Design review of a minibinder against flagellar FliJ

The target is the flagellar FliJ protein from Betaproteobacteria.

Target sequence: MPRSFPFQTVLDLSRLRLDEAARALAKLLANEQASSRTLGMLERYRDEYQTRLTEAARNGISPGRWRNFQAFLGQLDGAIAQQRQALDASKRQSADGQKTWLERRGRTRAFDTLSERHRSSEERAEDRREQKRSDELSMNRFHSSRP

Starting binder sequence: MLAEEIERRLRELEELIRSLPPDDPDNDLFYDFIDFMRELAAESDDKDTVEFLIDPAERFAERRLRADARR

Computed backbone of the complex, before any changes:
């Protein structure tokens, strides 16, 4: 009978922790993508708004209305700056999550390698035991069948 | 909760803008803003950004309405 892998509990734990890191990284990457989409939406809207405001100014906009819409453009630029900072932070979080995931993957791979080496060694030992049993059975049949 | 509060504020802003004269050239900018904010609120969990943009838009619309009432 093959002996059990002595580090099976540690391997099982490492797989659990790797799965945790994978799920955490997936969430961080989803958050980064959402932050990137929000920034893109703000930038597109800002460009469209600027274009329409420029056209309105060409068609005769009062100085008071122009100042009001320029003040709103400033608010929009502020939101964009904040979202750029948020995206940078989310990229750092994703990078940290990837480092954790890679570390745990490496650890699990190391134990997977040990587990495979153990399984192969036990298979060879079991094959030797089975061959010995088969040889002994053949010898017993040979002696038993002698008239 | 956040999406419900933001949607309520956007509906109130939209109703306020509908009370402005329909040929006002600013109306298209306000409606474009409302459409953008709905898209943003659907895609973003960032309450601070959404409120940062809604607050001044509500004030602008209120000032616009007062100016029209004086004419």
């Amino acid at each position: 009978m093959p002996r059990s892998f002595p580090f099976q509990t540690v391997l099982d734990l490492s797989r659990l922790r790797l799965d945790e890191a994978a799920r955490a990284l997936a969430k961080l990457l989803a958050n980064e993508q959402a932050s990137s989409r929000t920034l893109g939406m703000l930038e597109r809207y800002r460009d469209e708004y600027q274009t329409r405001l420029t056209e309105a100014a060409r068609n005769g906009i009062s100085p008071g209305r122009w100042r009001n819409f320029q003040a709103f453009l400033g608010q929009l630029d502020g939101a964009i700056a904040q979202q750029r900072q948020a995206l940078d932070a989310s990229k750092r979080q994703s990078a940290d999550g990837q480092k954790t995931w890679l570390e745990r993957r490496g650890r699990t791979r190391a134990f997977d390698t040990l587990s495979e080496r153990h399984r192969s060694s036990e298979e060879r030992a079991e094959d030797r035991r089975e061959q010995k049993r088969s040889d002994e059975l053949s010898m017993n049949r040979f002696h038993s069948s002698r008239p | 909760m956040l999406a419900e509060e933001i949607e309520r504020r956007l509906r109130e802003l939209e109703e306020l803008i509908r009370s402005l004269p329909p040929d006002d050239p600013d109306n298209d900018l306000f409606y474009d803003f409302i459409d953008f904010m709905r898209e943003l609120a659907a895609e973003s969990d960032d309450k601070d950004t959404v409120e940062f943009l809604i607050d001044p838009a509500e004030r602008f619309a209120e000032r616009r309405l007062r100016a029209d009432a004086r004419r």

All structures and binding outcomes here are computational estimates, and none has been measured.

The first variant, Phe36→Tyr in the binder's second helix, scores far below the starting design. Phe36 lies against the target's Met41, Leu42 and Tyr45, whereas the tyrosine version cannot be placed reliably. The added hydroxyl is probably costly to bury in this largely nonpolar patch. The starting sequence remains the working design.

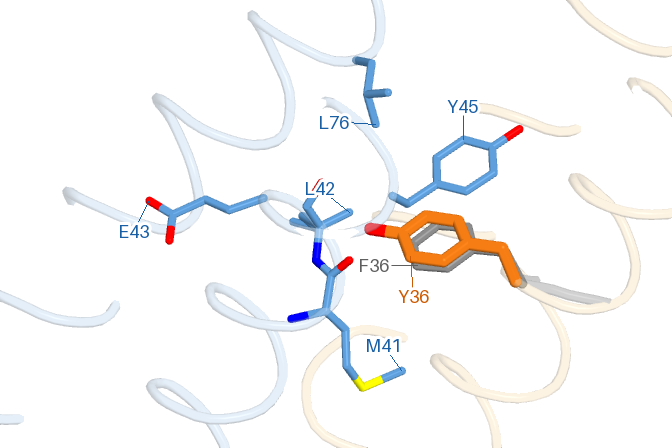
Phe36→Tyr laid onto the earlier pose, with the old side chain gray, the new one orange and target residues, including Met41, Leu42 and Tyr45, blue. In every panel, a dashed line is a polar contact in that particular model; the description keeps to bonds found in a majority of the models.

Combining Pro25→Glu, Phe36→Leu and Phe52→Leu is predicted to weaken binding greatly, and the set is dropped. Pro25 grazes target Arg65, Phe36 covers the patch around target Met41, and Phe52, in the third helix, meets target Gln75, Gly78 and Ala79. The variant has no dependable structure, so the three effects cannot be separated.

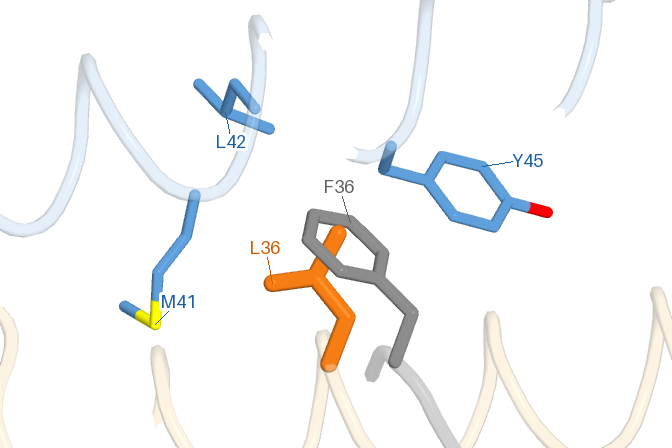
Phe36→Leu with target Met41, Leu42 and Tyr45.

Phe52→Leu with Phe60→Trp scores above the working design and replaces it. Leu52 keeps target Ala79 and exchanges Gln75 and Gly78 for Gln82. Further along the third helix, Trp60 keeps target Asn68 and shifts from Phe72 to Phe69. The larger ring may suit this aromatic part of FliJ, though either mutation could supply the gain.

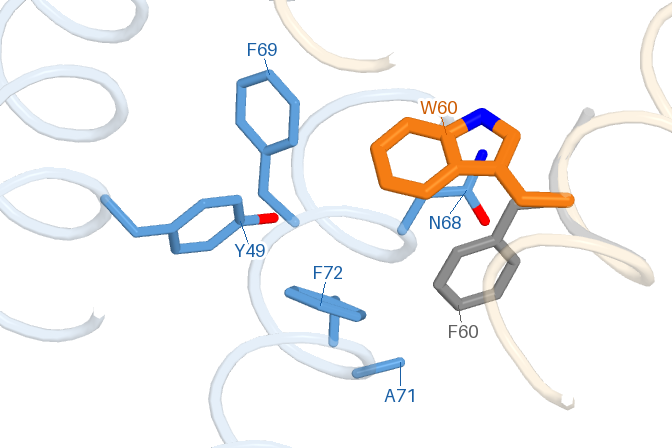
Phe60→Trp among target Tyr49, Asn68, Phe69 and Phe72.

A variant carrying Leu29→Asn, Asp48→Leu and Leu53→Trp is far less likely to bind, by the model, and is set aside. Leu29 rests against target Arg52 and Phe69, Leu53 against target Phe72, Leu76 and Ala79, and Asp48 only skims target Gln82. The new contacts are uncertain, but polarity at 29 or crowding at 53 could account for the loss.

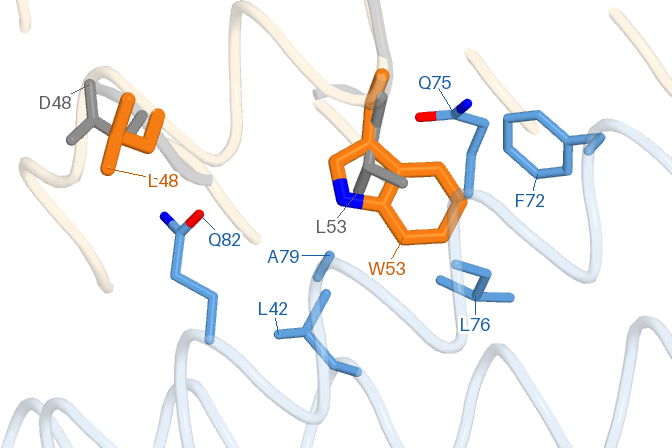
Leu53→Trp and Asp48→Leu overlaid on the earlier pose, near target Phe72, Leu76, Ala79 and Gln82.

Thr49→Met, in the third helix, is predicted to strengthen binding greatly and joins the working design. The threonine's hydrogen bond to target Gln83 gives way to nonpolar contacts with target Leu42 and Ala79, while binder Pro25 loses touch with target Arg65. Methionine's long, flexible side chain reaches both target helices, which seems to be worth more than the polar bond.

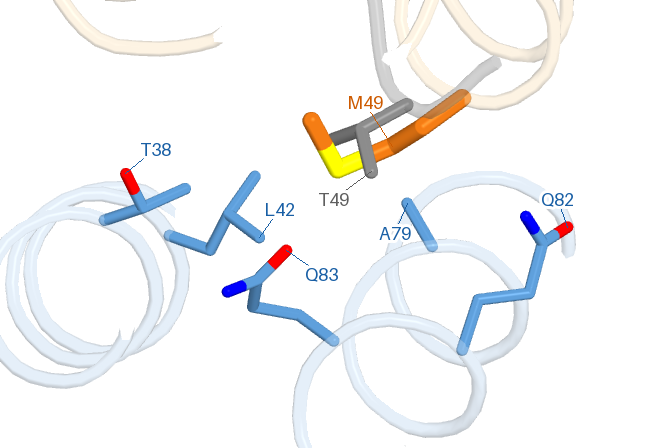
Thr49→Met with target Leu42, Ala79 and Gln83.

Glu39→Arg, in the second helix, scores about level with the working design and is not kept. Either side chain only brushes target Met41, which may be why reversing the charge matters so little.

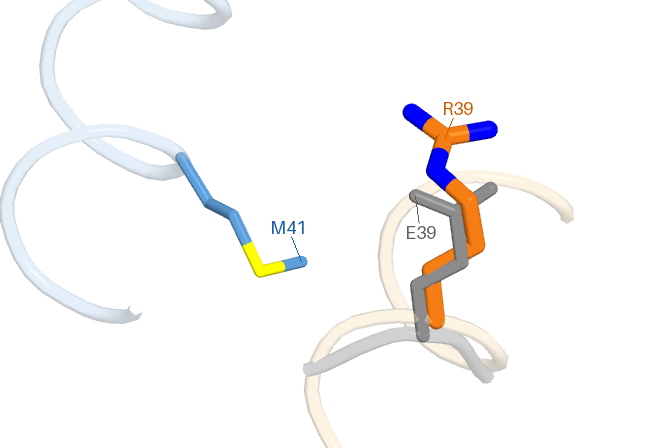
Glu39→Arg beside target Met41.

Together, Asp28→Ala, Phe36→Met and Leu53→Tyr are predicted to destabilize the complex severely and are discarded. Asp28 has only marginal contact with target Arg52, while Phe36 and Leu53 sit on nonpolar surfaces around target Leu42 and Leu76. Those two positions are the likelier causes, but no trustworthy arrangement emerges to confirm it.

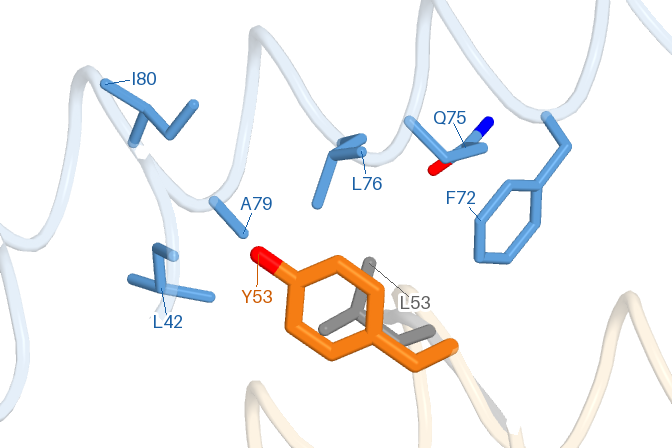
Leu53→Tyr superimposed on the earlier pose, with target Phe72, Leu76 and Ala79.

With Pro21→Asp, Phe36→Leu and Leu40→Ile, the binder is more likely to bind, by the model, and all three are carried forward. Loop position 21 has no lasting target contact before or after. Leu36 keeps target Met41 and Tyr45 but releases Leu42, while Ile40, one turn along, keeps target Leu42 and adds Thr38.

Elsewhere, binder Asp24 gains a salt bridge to target Arg65. Target Arg52 trades its bridge with binder Asp32 for one with Asp26, and gains a backbone hydrogen bond with binder Pro25. Binder Leu53 loses target Phe72, and binder Trp60 loses target Phe69. The benefit may come from this broader resettling, and no single mutation can claim it. Since Leu36 and Leu52 are now both accommodated, suspicion for the second variant's loss falls on Pro25→Glu, although the surrounding sequence differs.

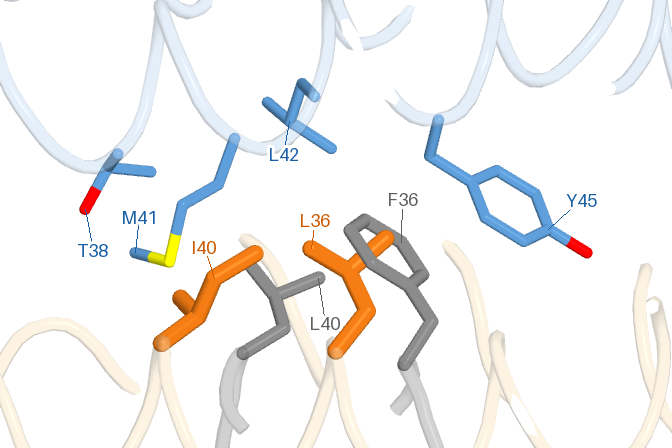
Phe36→Leu and Leu40→Ile with target Thr38, Met41, Leu42 and Tyr45.

Glu43→Phe, late in the second helix, scores far below the working design and is dropped. Glu43 lies along target Arg37 and Met41 and forms a salt bridge with the arginine. The variant cannot be positioned with confidence, plausibly because a bulky, neutral ring cannot replace that charge pair.

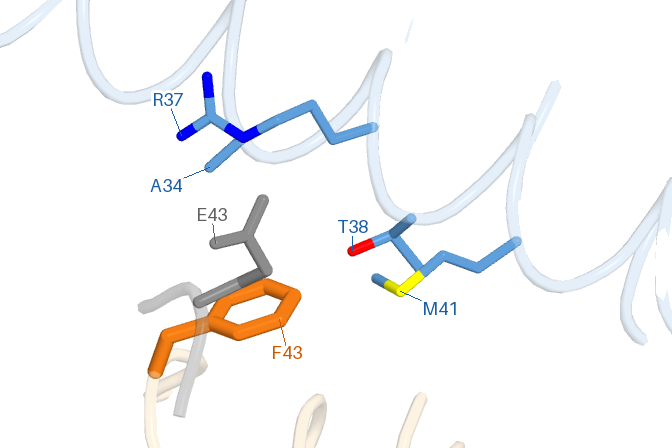
Phe→43 is shown as Glu43→Phe on the earlier pose, near target Arg37 and Met41.

The combination of Leu36→Tyr, Leu53→Trp and Pro56→His is predicted to weaken binding sharply and is not retained. Leu36 meets target Met41 and Tyr45, Leu53 meets target Gln75, Leu76 and Ala79, and Pro56 meets target Phe72 and Gln75. No reliable complex is predicted with the larger rings, suggesting crowding. Tyr36, already unfavorable alone, may be sufficient cause.

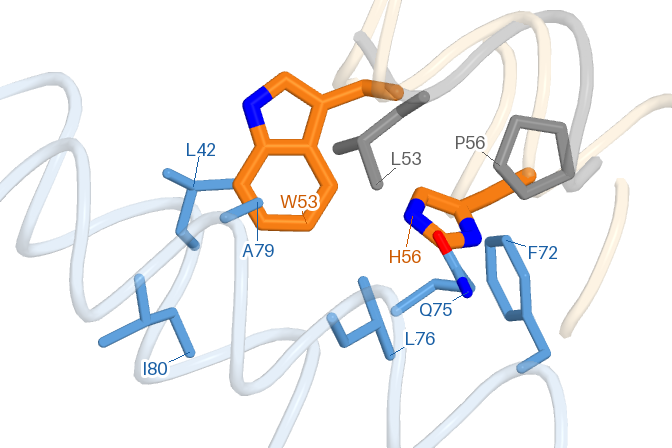
Leu53→Trp and Pro56→His laid onto the earlier pose, with target Phe72, Gln75, Leu76 and Ala79.

Arg59→Asn leaves predicted binding essentially unchanged, and the arginine stays. Neither side chain at this third-helix position makes sustained contact with FliJ.

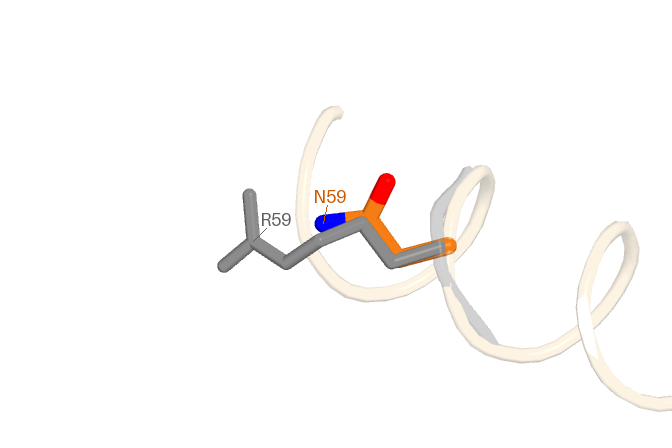
Arg59→Asn, with no target residue close enough to draw.

Asp28→Trp, Asp32→Tyr and Glu43→Gln make the binder much less likely to bind, by the model, and are left out. Asp28 is at the fringe of target Arg52, Asp32 leans on target Tyr45, and Glu43 pairs with target Arg37. The variant's placement is unresolved. Removing three acids from a helix facing arginines may be responsible, as may the added bulk.

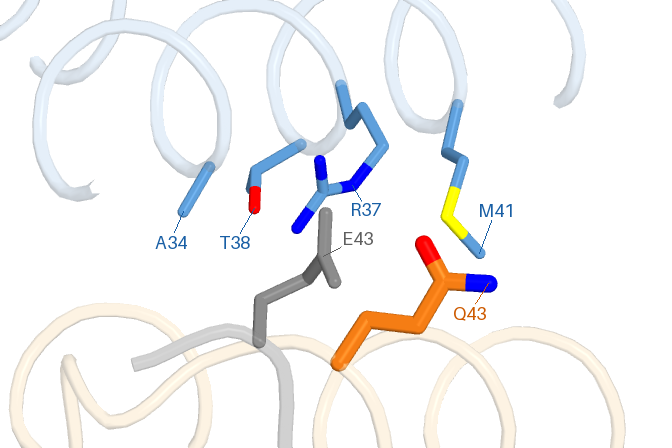
Glu43→Gln with target Ala34, Arg37, Thr38 and Met41.

Leu29→Met is predicted to destabilize the complex greatly, so leucine stays. Both residues make a backbone hydrogen bond with target Tyr45 and touch Tyr49 and Arg52, but methionine leaves target Phe69 and lies against Tyr45 and Glu48. The salt bridges from binder Asp24 to target Arg65 and binder Asp26 to target Arg52 disappear, as does binder Trp60's backbone hydrogen bond with target Asn68. Leucine's branched shape appears to keep this end of the interface aligned.

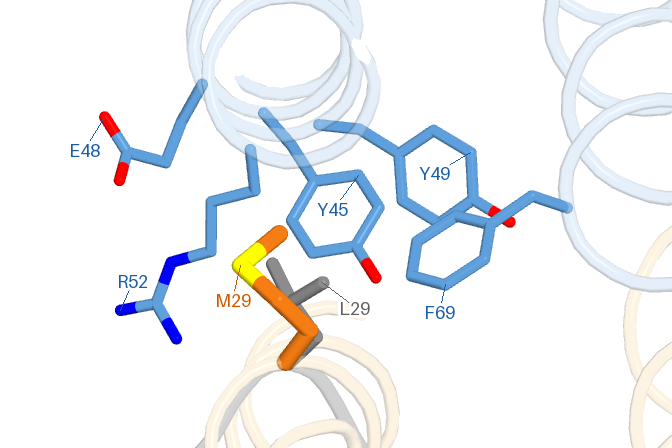
Leu29→Met among target Tyr45, Glu48, Tyr49, Arg52 and Phe69.

Arg64→Leu, in the third helix, scores far below the working design and is rejected. It removes a positive charge near target Arg65 and adds contact with target Asn68, while binder Asp26 settles against target Arg65. However, target Arg52 returns to binder Asp32, losing its bonds to Pro25 and Asp26, and binder Trp60 loses its hydrogen bond with target Asn68. These losses apparently outweigh any relief of repulsion.

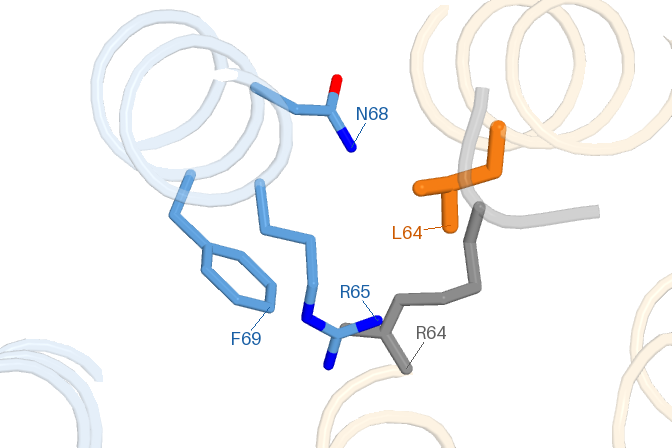
Arg64→Leu near target Arg65, Asn68 and Phe69.

For Met49→Ile, Leu52→Tyr and Leu53→Asp together, the model predicts much weaker binding, and the working design stands. All three existing side chains gather around target Ala79, and their replacements yield no credible binding mode. A charge beside target Leu76 is a likely penalty, and isoleucine may lack methionine's reach, but neither effect is isolated.

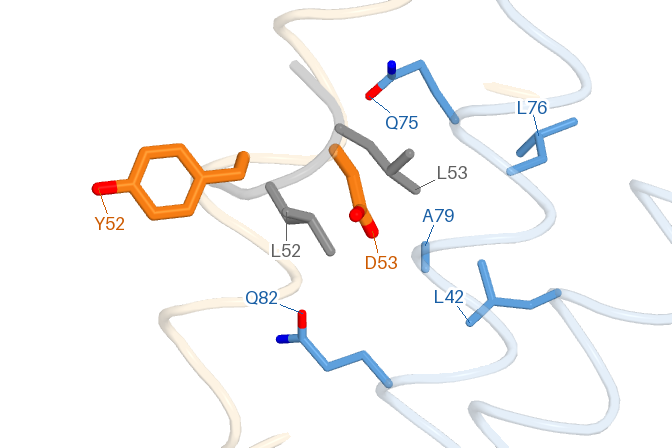
Leu53→Asp and Leu52→Tyr overlaid on the earlier pose, with target Gln75, Leu76, Ala79 and Gln82.

Pairing Glu43→Phe with Ala67→Glu gives a variant that scores far below the working design and is not taken up. Its contacts cannot be assigned reliably. Ala67 has no persistent target partner, whereas Glu43 bridges to target Arg37, and the earlier result for Phe43 alone suggests that it is enough to explain the drop.

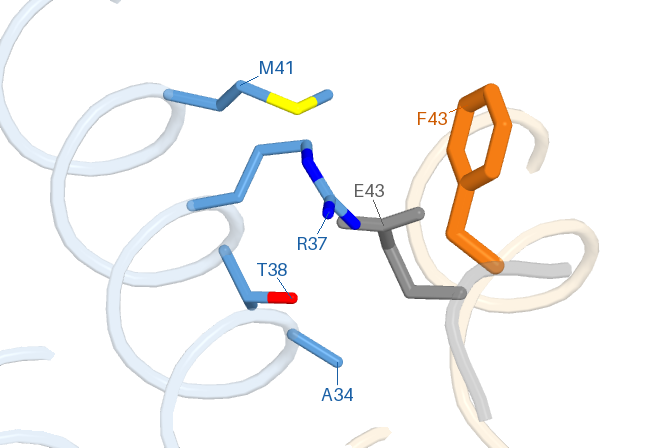
Glu43→Phe beside target Ala34, Arg37, Thr38 and Met41.

Leu52→Phe, a return to the starting residue, is predicted to weaken binding greatly, so leucine is kept. Both touch target Ala79. With phenylalanine, binder Asp24 and Asp26 lose their respective bridges to target Arg65 and Arg52, binder Glu43 leaves target Met41, and binder Asp32 nears the like-charged target Glu48. The larger ring may shift the whole binder.

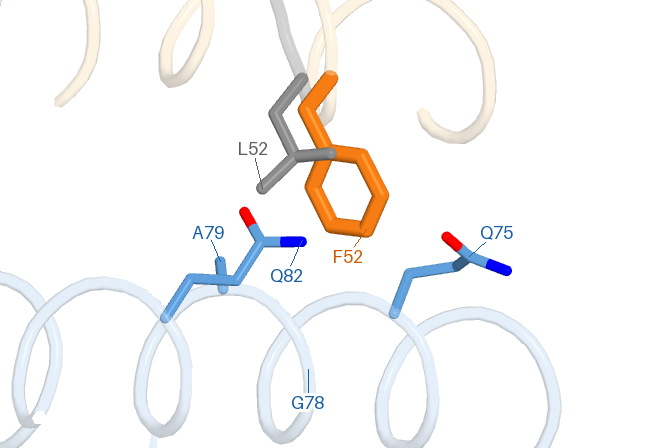
Leu52→Phe with target Gln75, Gly78, Ala79 and Gln82.

Ala67→Glu alone scores about the same as the working design and is not adopted. Unlike alanine, this glutamate late in the third helix touches target Arg65 and hydrogen-bonds to its backbone. These peripheral contacts may do little more than replace interactions with water.

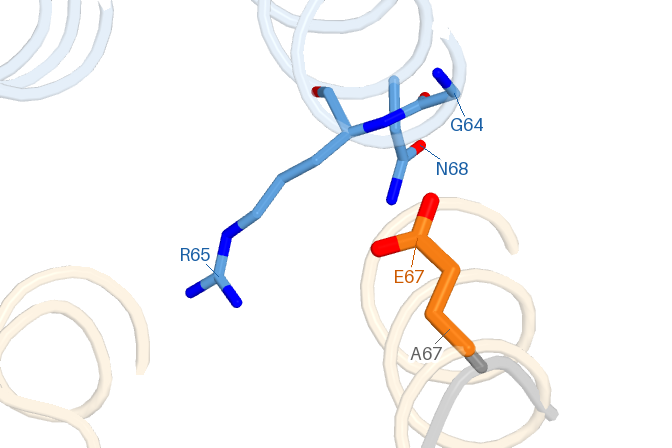
Ala67→Glu near target Gly64, Arg65 and Asn68.

The best design overall carries Pro21→Asp, Phe36→Leu, Leu40→Ile, Thr49→Met, Phe52→Leu and Phe60→Trp. It scores far above the start, and its interface is predicted with confidence.

Final binder sequence: MLAEEIERRLRELEELIRSLDPDDPDNDLFYDFIDLMREIAAESDDKDMVELLIDPAERWAERRLRADARR

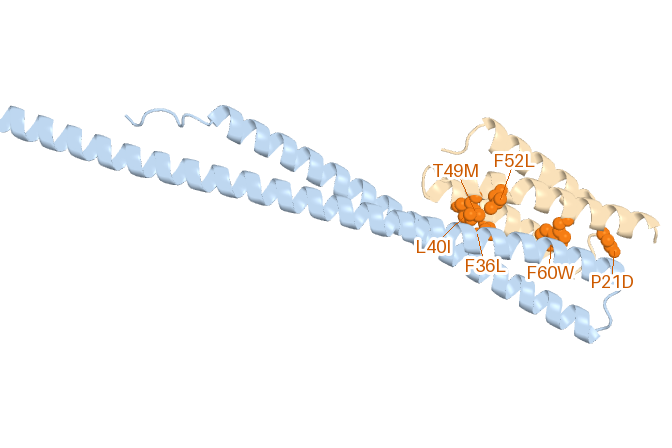
The whole final complex, with the target pale blue, the binder pale orange and side chains that differ from the start as orange spheres.

Against FliJ, the predictions favor a nonpolar core of moderately sized side chains. Binder Leu36 and Ile40 cover target Thr38, Met41, Leu42 and Tyr45, while binder Met49, Leu52 and Leu53 surround target Ala79. Single mutations most clearly support a long nonpolar residue at 49, leucine over phenylalanine at 52, and leucine over methionine at 29, facing target Tyr49 and Phe69. The aromatic binder residues Phe33 and Trp60 meet the target's own aromatics, joining binder Pro56 and Ala57 around target Phe72.

At the ends of the interface, the predictions favor acids facing the target's arginines: binder Glu43 with Arg37, Asp24 with Arg65, and Asp26 with Arg52 and Arg65. They disfavor tyrosine at binder position 36, phenylalanine at 43 and leucine at 64. Large aromatics or an acid at 53 also look unfavorable, though that evidence comes only from combined mutations. The substitutions tried alone at 39, 59 and 67 make little predicted difference.